# Designing a nanobody against a DUF6876 domain-containing protein

The target is a DUF6876 domain-containing protein from Rhodospirillales.

Target sequence: MPDTQRASADELRATIEQALAQHSGSLERFRHWAKRIIYTPGVADMAEICCAYWLIDLVASHQVNPSVRAEEFQVWTLTVAADRTALAVGDDGNGHGVARQVIEFTDFPLNEIKLYLDQGTLMLPGEY

Starting nanobody, numbered sequentially along the chain: EVQLVESGGGLVQAGGSLRLSCVASGIILRDTIIAWYRQPPGNERDWVATIAGDRIKYADSVKGRFTVSRDNAKNTLYLQMNSLEPEDTATYYCWDQLNGIWGQGTLVTVSS

A model of the two together, with the target as the first chain:
């Protein structure tokens, strides 16, 4: 991987992380089209900036599993490897994973992101 | 706190086999991207293999000779090394990408 591309990617990551950190909570909510999940303006901004509405879809799709849906508070972590494979994990907030999905390829611009799903509402950690 | 502890290194003859272990605490290995790296004497760390969920990828130099596996009940990652060559001599590390944590390493020496 050329160092120039890595340096540029690091700068992009920092800009995105700063923009997302501005969200500290909102009364506004958006409804996921197919899965009745609700998400905040912060999550909508993340999805727009990162071209990542698919991540909202991913979280929502796992809620069809009763054992996942039973956890009223979930932490969803996406980790992106250097080869652009990624792993999404939903856990119960105590480190006990309840859902896992490998993504074969993503150009998601951050190496890692966490989202909280609290009582069916998906939000950025700063909005909790 | 997250800790990774490698073991199983030692001296082995060329053509031989060795199995390395990486025992994790403070994190569940199934829930992170974990990799094996190696550092030959006097050189930089080289990527060996990565496991993410059930997907495993290998460096070209070790394909067909090395196999990664994970025991979820023991929270342990393994590296089975077969058909060892002197060029495989290195300190082997496991690395947890989610937390940015390296193990202490285990030395493998392959003699001719």
């Amino acid at each position: 991987m050329p160092d120039t591309q890595r340096a540029s990617a690091d700068e992009l990551r920092a800009t995105i992380e700063q923009a997302l950190a501005q969200h500290s909570g909102s009364l506004e909510r958006f409804r996921h089209w197919a899965k009745r999940i609700i998400y905040t303006p912060g999550v909508a901004d993340m999805a727009e900036i990162c071209c990542a509405y698919w991540l909202i879809d991913l979280v929502a799709s796992h809620q069809v599993n009763p054992s996942v849906r039973a956890e009223e508070f979930q932490v969803w972590t996406l980790t992106v490897a250097a080869d652009r494979t990624a792993l999404a994990v939903g856990d119960d907030g105590n480190g006990h994973g309840v859902a896992r999905q490998v993504i074969e390829f993503t150009d998601f611009p951050l190496n890692e992101i966490k989202l909280y799903l609290d009582q069916g509402t998906l939000m950025l950690p700063g909005e909790y | 706190e997250v800790q990774l502890v490698e073991s199983g290194g030692g001296l082995v003859q060329a053509g031989g086999s060795l199995r390395l272990s990486c025992v994790a605490s403070g994190i569940i290995l199934r829930d992170t991207i974990i990799a094996w790296y190696r550092q030959p004497p006097g050189n930089e760390r080289d990527w060996v293999a990565t496991i993410a969920g059930d997907r495993i990828k290998y460096a070209d130099s070790v394909k067909g000779r090395f196999t990664v596996s994970r025991d979820n009940a023991k929270n342990t990652l393994y590296l089975q090394m077969n058909s060892l060559e002197p060029e495989d001599t290195a300190t082997y590390y496991c690395w947890d990408q989610l937390n940015g944590i390296w193990g202490q390493g285990t030395l493998v020496t392959v003699s001719s």

The structures and outcomes here are all predictions, with no affinity measurements behind them.

## Contacts from CDR1 and CDR2

The first trial, I33L in the nanobody's CDR1, is predicted to be damaging. In the starting design, I33 rests against the target's T79, A81 and L87, all on β-strands. With leucine, the complex can't be modelled reliably. The two side chains are isomers, but isoleucine branches right next to the backbone and leucine one carbon further out, so this patch is probably sensitive to shape. The starting design remains the parent sequence, meaning the best design so far and the one on which each change is made.

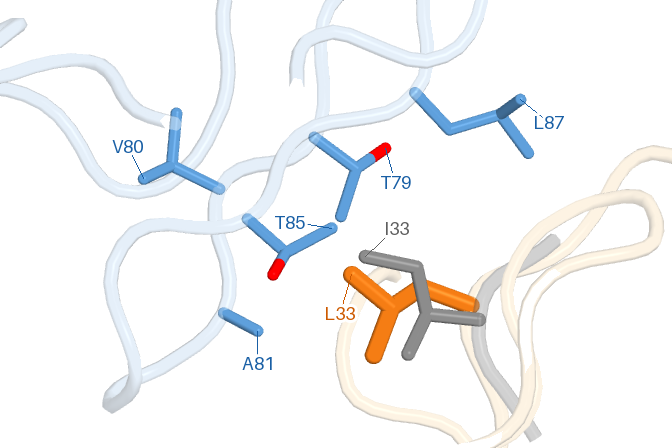
I33L near target T79, A81 and L87, with the old side chain in gray, the new one in orange and target residues in blue. Dashes in these pictures mark polar contacts in a single prediction; a bond that most other predictions lack is treated as absent in the text.

K57H, in CDR2, is predicted to be damaging too. The binder's K57 forms a salt bridge with D83 in a target loop and a hydrogen bond with the target's T85. Histidine is shorter and mostly uncharged at neutral pH, so it is likely a poor partner for that carboxylate, though the variant has no dependable pose in which to check. K57 stays.

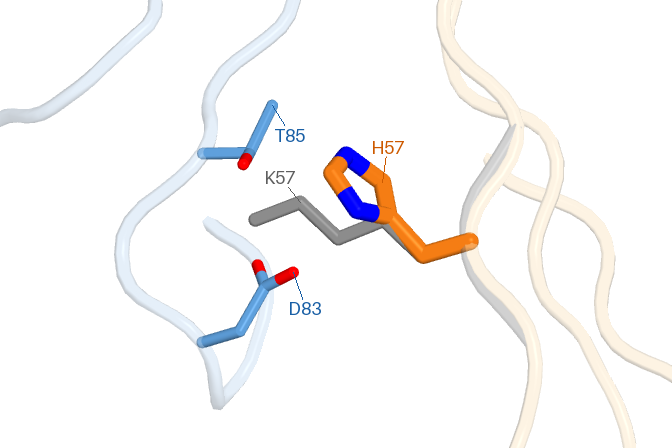
K57H laid onto the earlier design's pose, beside target D83 and T85.

Back in CDR1, the prediction for I33V is that it is damaging. Valine keeps isoleucine's β-branch but is one carbon shorter, and it leaves the binder's placement uncertain. Taken with the leucine result, this suggests that covering the target's T79, A81 and L87 takes both the branching and the reach of isoleucine.

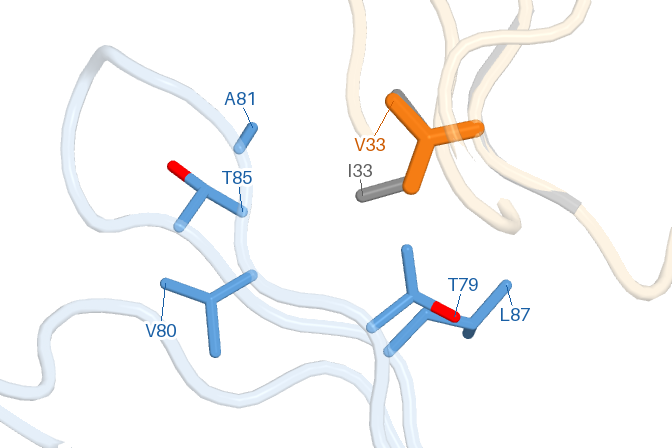
I33V laid onto the earlier design's pose, near target T79, A81 and L87.

R55K, in CDR2, is predicted to be tolerated, coming out about level with the parent sequence. The binder's R55 lies against the target's loop residue E104 and forms a salt bridge with it. Lysine keeps the positive charge, but its model is too uncertain to say whether the bridge survives. With no gain, the change is not carried forward.

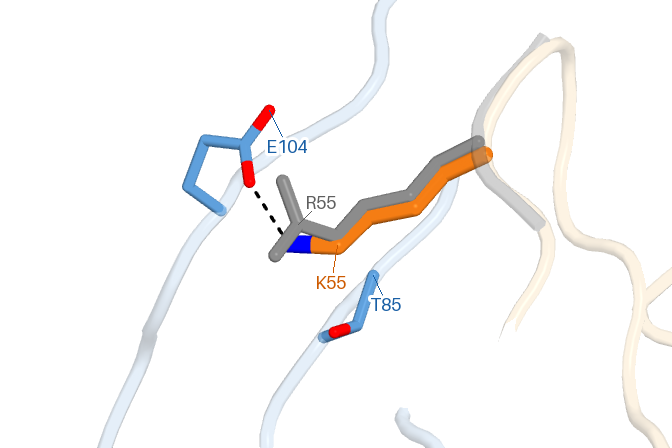
R55K with target T85 and E104.

The next trial puts D31F into CDR1, where it is predicted to be damaging. The binder's D31 sits against the target's V89 and pairs with the positive charge of the target's R100. Phenylalanine might look like a good neighbor for a valine, but no trustworthy pose emerges. Giving up the salt bridge for a bulky, uncharged ring is a plausible cause, and D31 is kept.

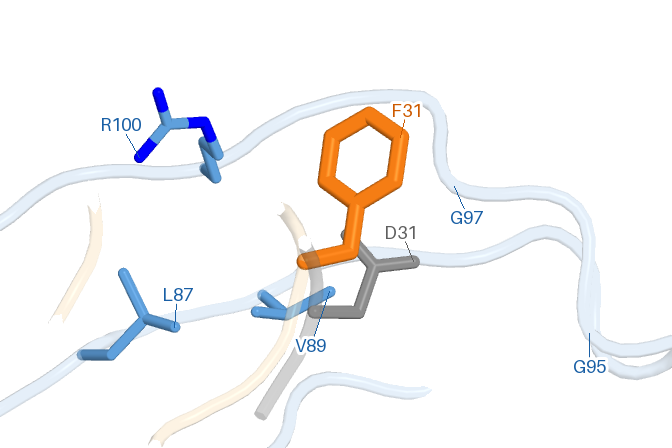
D31F among target L87, V89 and R100.

A52V, in CDR2, is predicted to be strongly advantageous. The binder's A52 only grazes the target's T85 and V102, whereas valine makes proper contact with T85. Elsewhere, the binder's I33 picks up a contact with the target's V80. My reading is that the added methyl groups fill a loosely packed spot and let the binder settle more closely onto the strands. The A52V variant becomes the parent sequence.

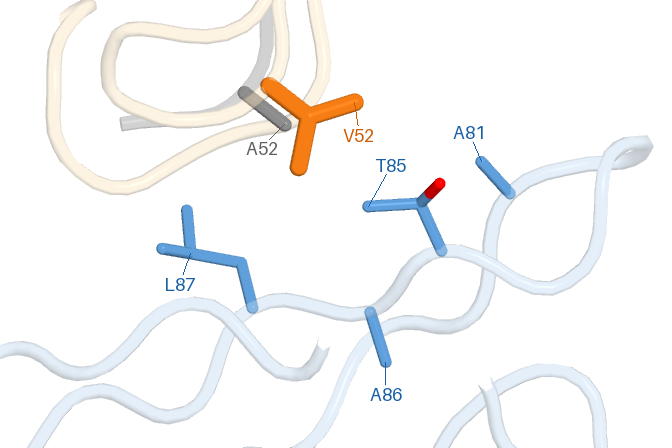
A52V next to target A81, T85 and L87.

## Around the target's T79–A81 strand

Made on this new parent sequence, Q97N in CDR3 is predicted to be severely damaging. The binder's Q97 lies on the target's T79 and hydrogen-bonds to the backbone of the target's V80. Asparagine offers the same amide on a side chain one methylene shorter, and the model no longer settles on a reliable arrangement. A backbone partner has little freedom to move, so the shorter amide probably can't reach it. Q97 stays.

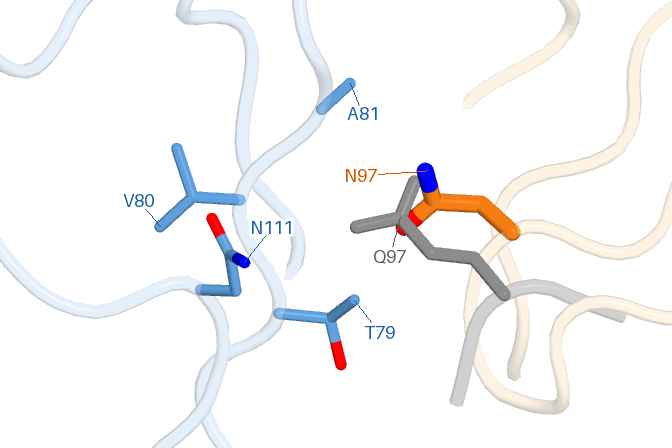
Q97N beside target T79, V80 and A81.

When I33L is tried with V52 in place, it is predicted to be severely damaging. The binder's I33 now covers the target's T79, V80 and A81, and leucine again gives no credible pose. The change at binder position 52 has evidently not made this patch any more welcoming to a differently branched side chain, so isoleucine is retained.

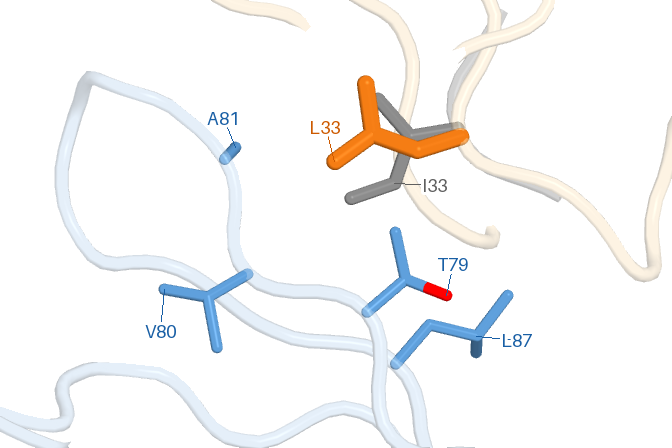
I33L with target T79, V80, A81 and L87.

## CDR1 and the target's L87, V89 and R100

For T32H, in CDR1, the predicted effect is strongly advantageous. The contacts at this position don't explain it, since threonine and histidine both just brush the target's L87. The contact that does appear is over in CDR3, where the binder's L98 now meets the target's T77. Histidine may influence the shape of CDR1 or the way the whole nanobody sits, but that is a guess. The parent sequence now carries T32H/A52V.

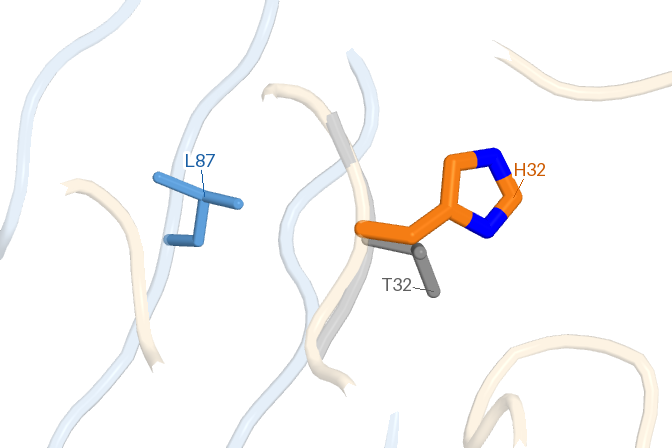
T32H near target L87.

One residue over, D31N is predicted to be damaging. Asparagine still lies against the target's V89, but the salt bridge to the target's R100 becomes a hydrogen bond from a neutral side chain. This is a useful comparison because aspartate and asparagine are almost the same size and shape. The loss therefore points to the negative charge itself, and D31 is kept.

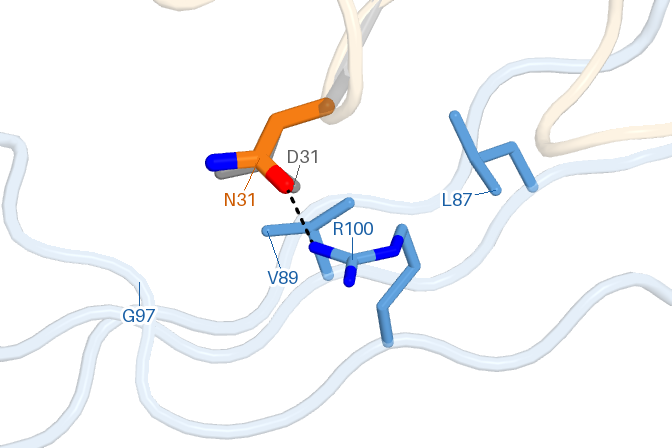
D31N with target V89 and R100.

On the T32H/A52V parent sequence, I33L is predicted to be severely damaging. Isoleucine's contacts with the target's T79, V80 and A81 give way to a complex that can't be placed with any certainty. Leucine has now fared poorly in three backgrounds, so the preference seems to belong to the site itself.

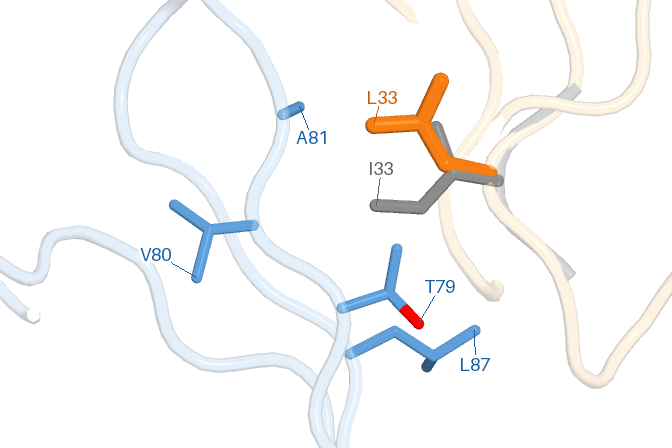
I33L laid onto the earlier design's pose, by target T79, V80 and A81.

## CDR3 and CDR2 along the target's strands

In CDR3, Q97R is predicted to be damaging. Arginine keeps both the contact with the target's T79 and the hydrogen bond to the V80 backbone, and it also spreads onto the side of V80 and A81. So the contacts alone don't account for the result. One possibility is that holding a large charged group against this uncharged stretch costs more in lost hydration than the extra packing repays. The parent sequence keeps glutamine.

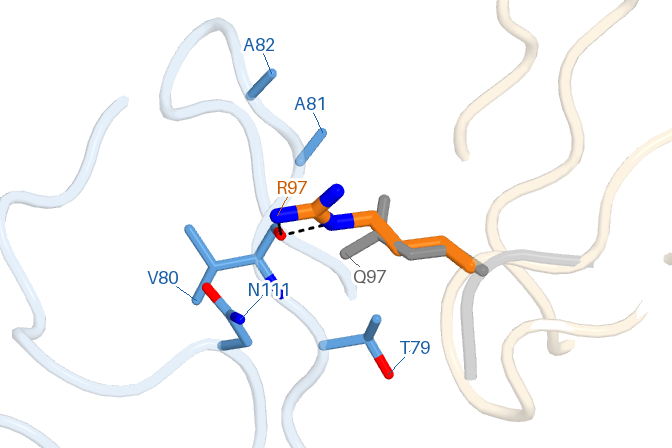
Q97R alongside target T79, V80 and A81.

The trial of G53P, in CDR2, is predicted to be severely damaging. The binder's G53 makes only glancing contact with the target's L87 and V102, and proline presses on both. Its neighbors shift, though: the binder's V52 gains the target's V102 but loses L87, which it touches in the parent sequence, and the binder's I33 loses V80. Proline restricts the backbone far more than glycine does, so it may reshape the loop at the expense of better packing nearby. G53 stays.

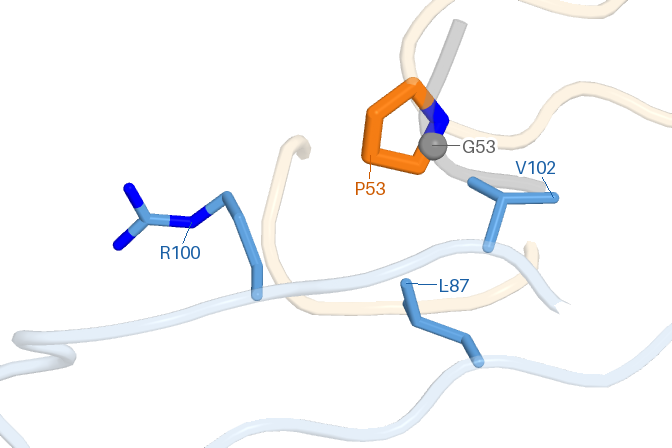
G53P facing target L87, R100 and V102.

Further along CDR2, R55H is predicted to be tolerated. The salt bridge to the target's E104 disappears, and the histidine ring leans on the target's V102 instead. The new contact may offset the loss, or the bridge may simply contribute little, as is common for ion pairs exposed to water. Either fits with lysine also being tolerated here. The parent sequence is unchanged.

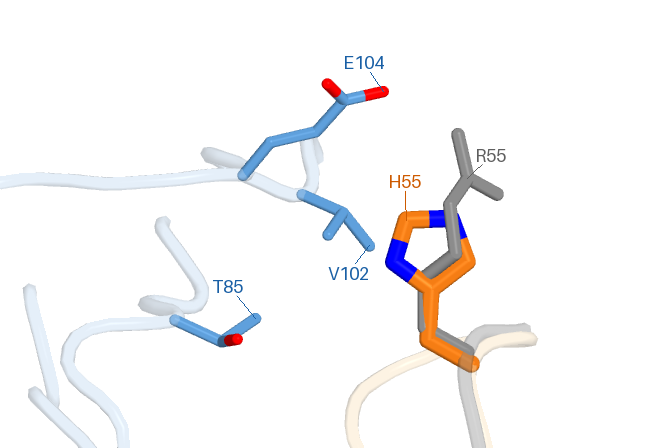
R55H with target V102 and E104.

## The CDR1 and CDR3 side chains

At binder position 31, D31V is predicted to be severely damaging. Aspartate's contact with the target's V89 and its salt bridge to R100 are replaced by an unreliable model. Valine is small, so bulk alone is unlikely to be the trouble at this position. Unlike asparagine, it can't even offer the arginine a side-chain hydrogen bond, which may be why it fares worse. D31 is retained.

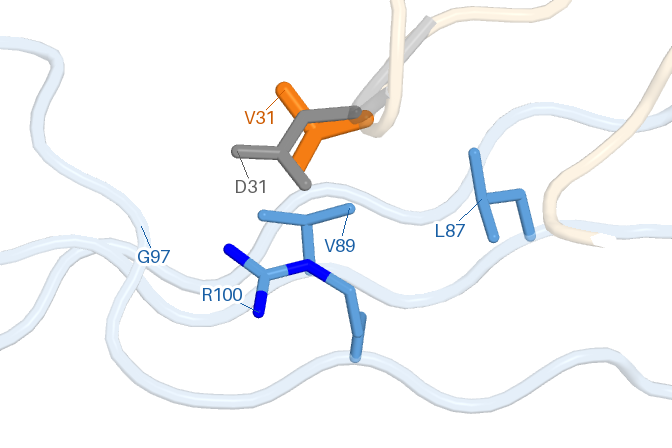
D31V laid onto the earlier design's pose, near target V89 and R100.

I33G is also predicted to be severely damaging. Glycine has no side chain to lay on the target's T79, V80 and A81, and the nanobody is modelled in a different pose, with G33 making a backbone-to-backbone hydrogen bond to the target's G97. That bond belongs to another binding arrangement, so it shouldn't be read as an addition to the existing interface. The shift suggests that I33 helps set the binder's position, and the change is dropped.

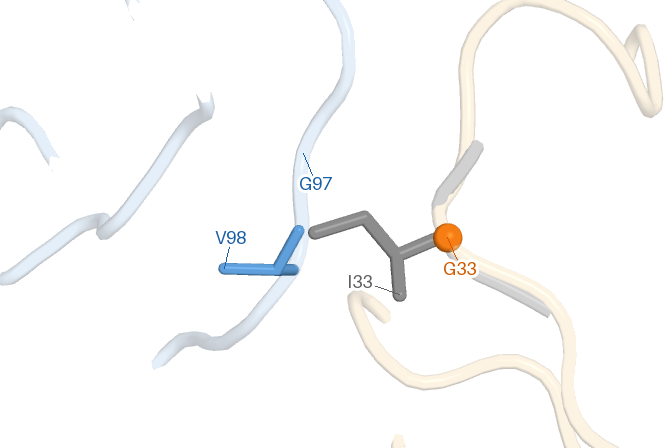
I33G with the old binder laid onto the new pose, next to target G97 and V98.

With D31H, the predicted outcome is severely damaging. Histidine can form hydrogen bonds, but it is larger than aspartate and lacks its negative charge, and no convincing pose is found. Being polar apparently isn't enough next to the target's V89 and R100. Every replacement tried here removes the carboxylate and every one does worse, so aspartate stays.

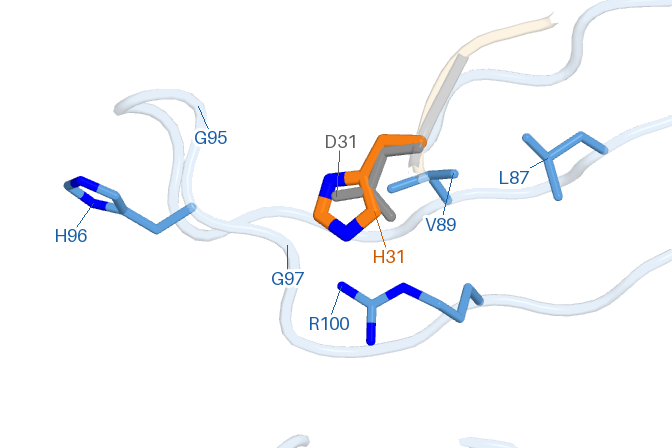
D31H laid onto the earlier design's pose, among target L87, V89 and R100.

Returning to CDR3, Q97K is predicted to be damaging. Lysine still lies on the target's T79 but loses the hydrogen bond to the V80 backbone. That loss can't be the whole story at this position, since arginine keeps the bond and is damaging as well. Both bring a positive charge, which may be the shared problem. Q97 is kept.

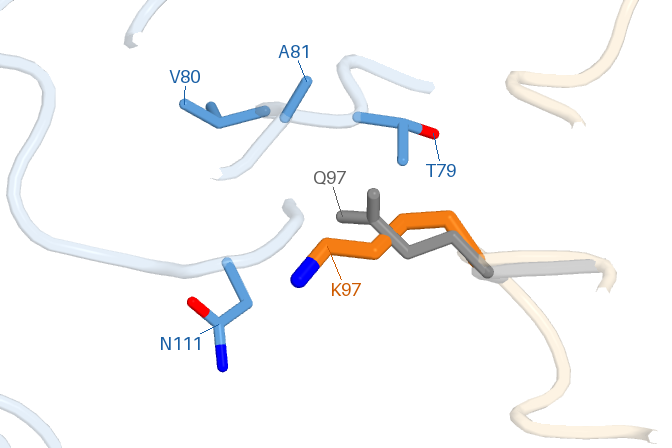
Q97K beside target T79, V80 and A81.

Q97I, at the same position, is predicted to be severely damaging. Isoleucine has no side-chain donor for the backbone of the target's V80, and the binder's position becomes uncertain. The shorter replacements, asparagine and isoleucine, both lose a reliable pose, while the longer arginine and lysine stay on the target's T79 and suffer less. I infer that reach matters most here, with a neutral amide as the preferred tip. The parent sequence stands.

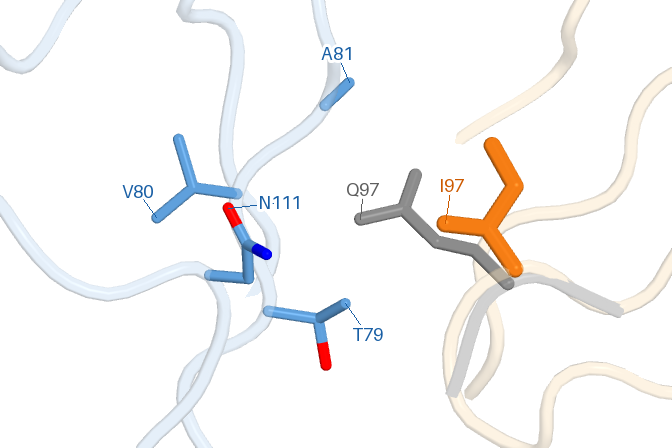
Q97I laid onto the earlier design's pose, near target T79, V80 and A81.

## What the target wants from a binder

The best design overall is T32H/A52V. It is predicted to be strongly advantageous relative to the starting nanobody, and its interface is modelled with confidence.

Final sequence: EVQLVESGGGLVQAGGSLRLSCVASGIILRDHIIAWYRQPPGNERDWVATIVGDRIKYADSVKGRFTVSRDNAKNTLYLQMNSLEPEDTATYYCWDQLNGIWGQGTLVTVSS

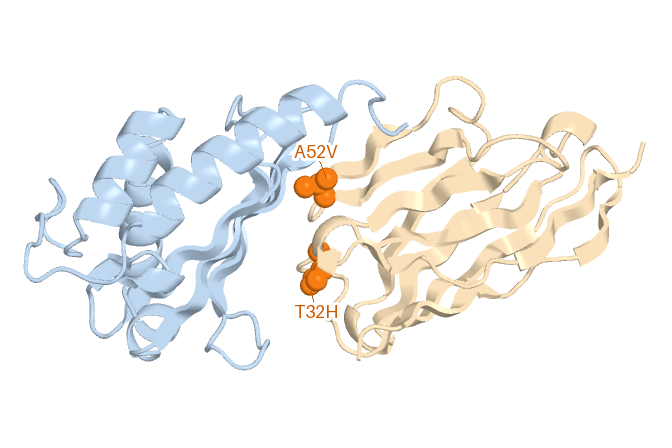
The whole final complex, with the target in pale blue, the binder in pale orange and the side chains changed by T32H/A52V as orange spheres.

The predictions favor a close fit to the target's strands. On the binder, that means isoleucine at 33 over the target's T79, V80 and A81, and valine rather than alanine at 52 against T85 and L87. Binder position 97 does best with glutamine, a long, neutral donor that reaches the target's V80 backbone. Histidine is favored over threonine at binder position 32, for reasons that remain unclear. The binder's L98 touches the target's T77 and E112, but was never varied.

Among the charged positions, the predictions favor aspartate at binder position 31, facing the target's R100, and lysine over histidine at 57, facing D83. Binder position 55, near the target's E104, is more permissive, with arginine, lysine and histidine doing about equally well.

The changes they argue against, all on the binder, are removing the charge at 31, reshaping or shrinking the side chain at 33, putting a shorter or positively charged residue at 97, and replacing G53 with proline. Extra contacts at the changed residue are not enough on their own: Q97R and G53P both add some, and both are predicted to be damaging.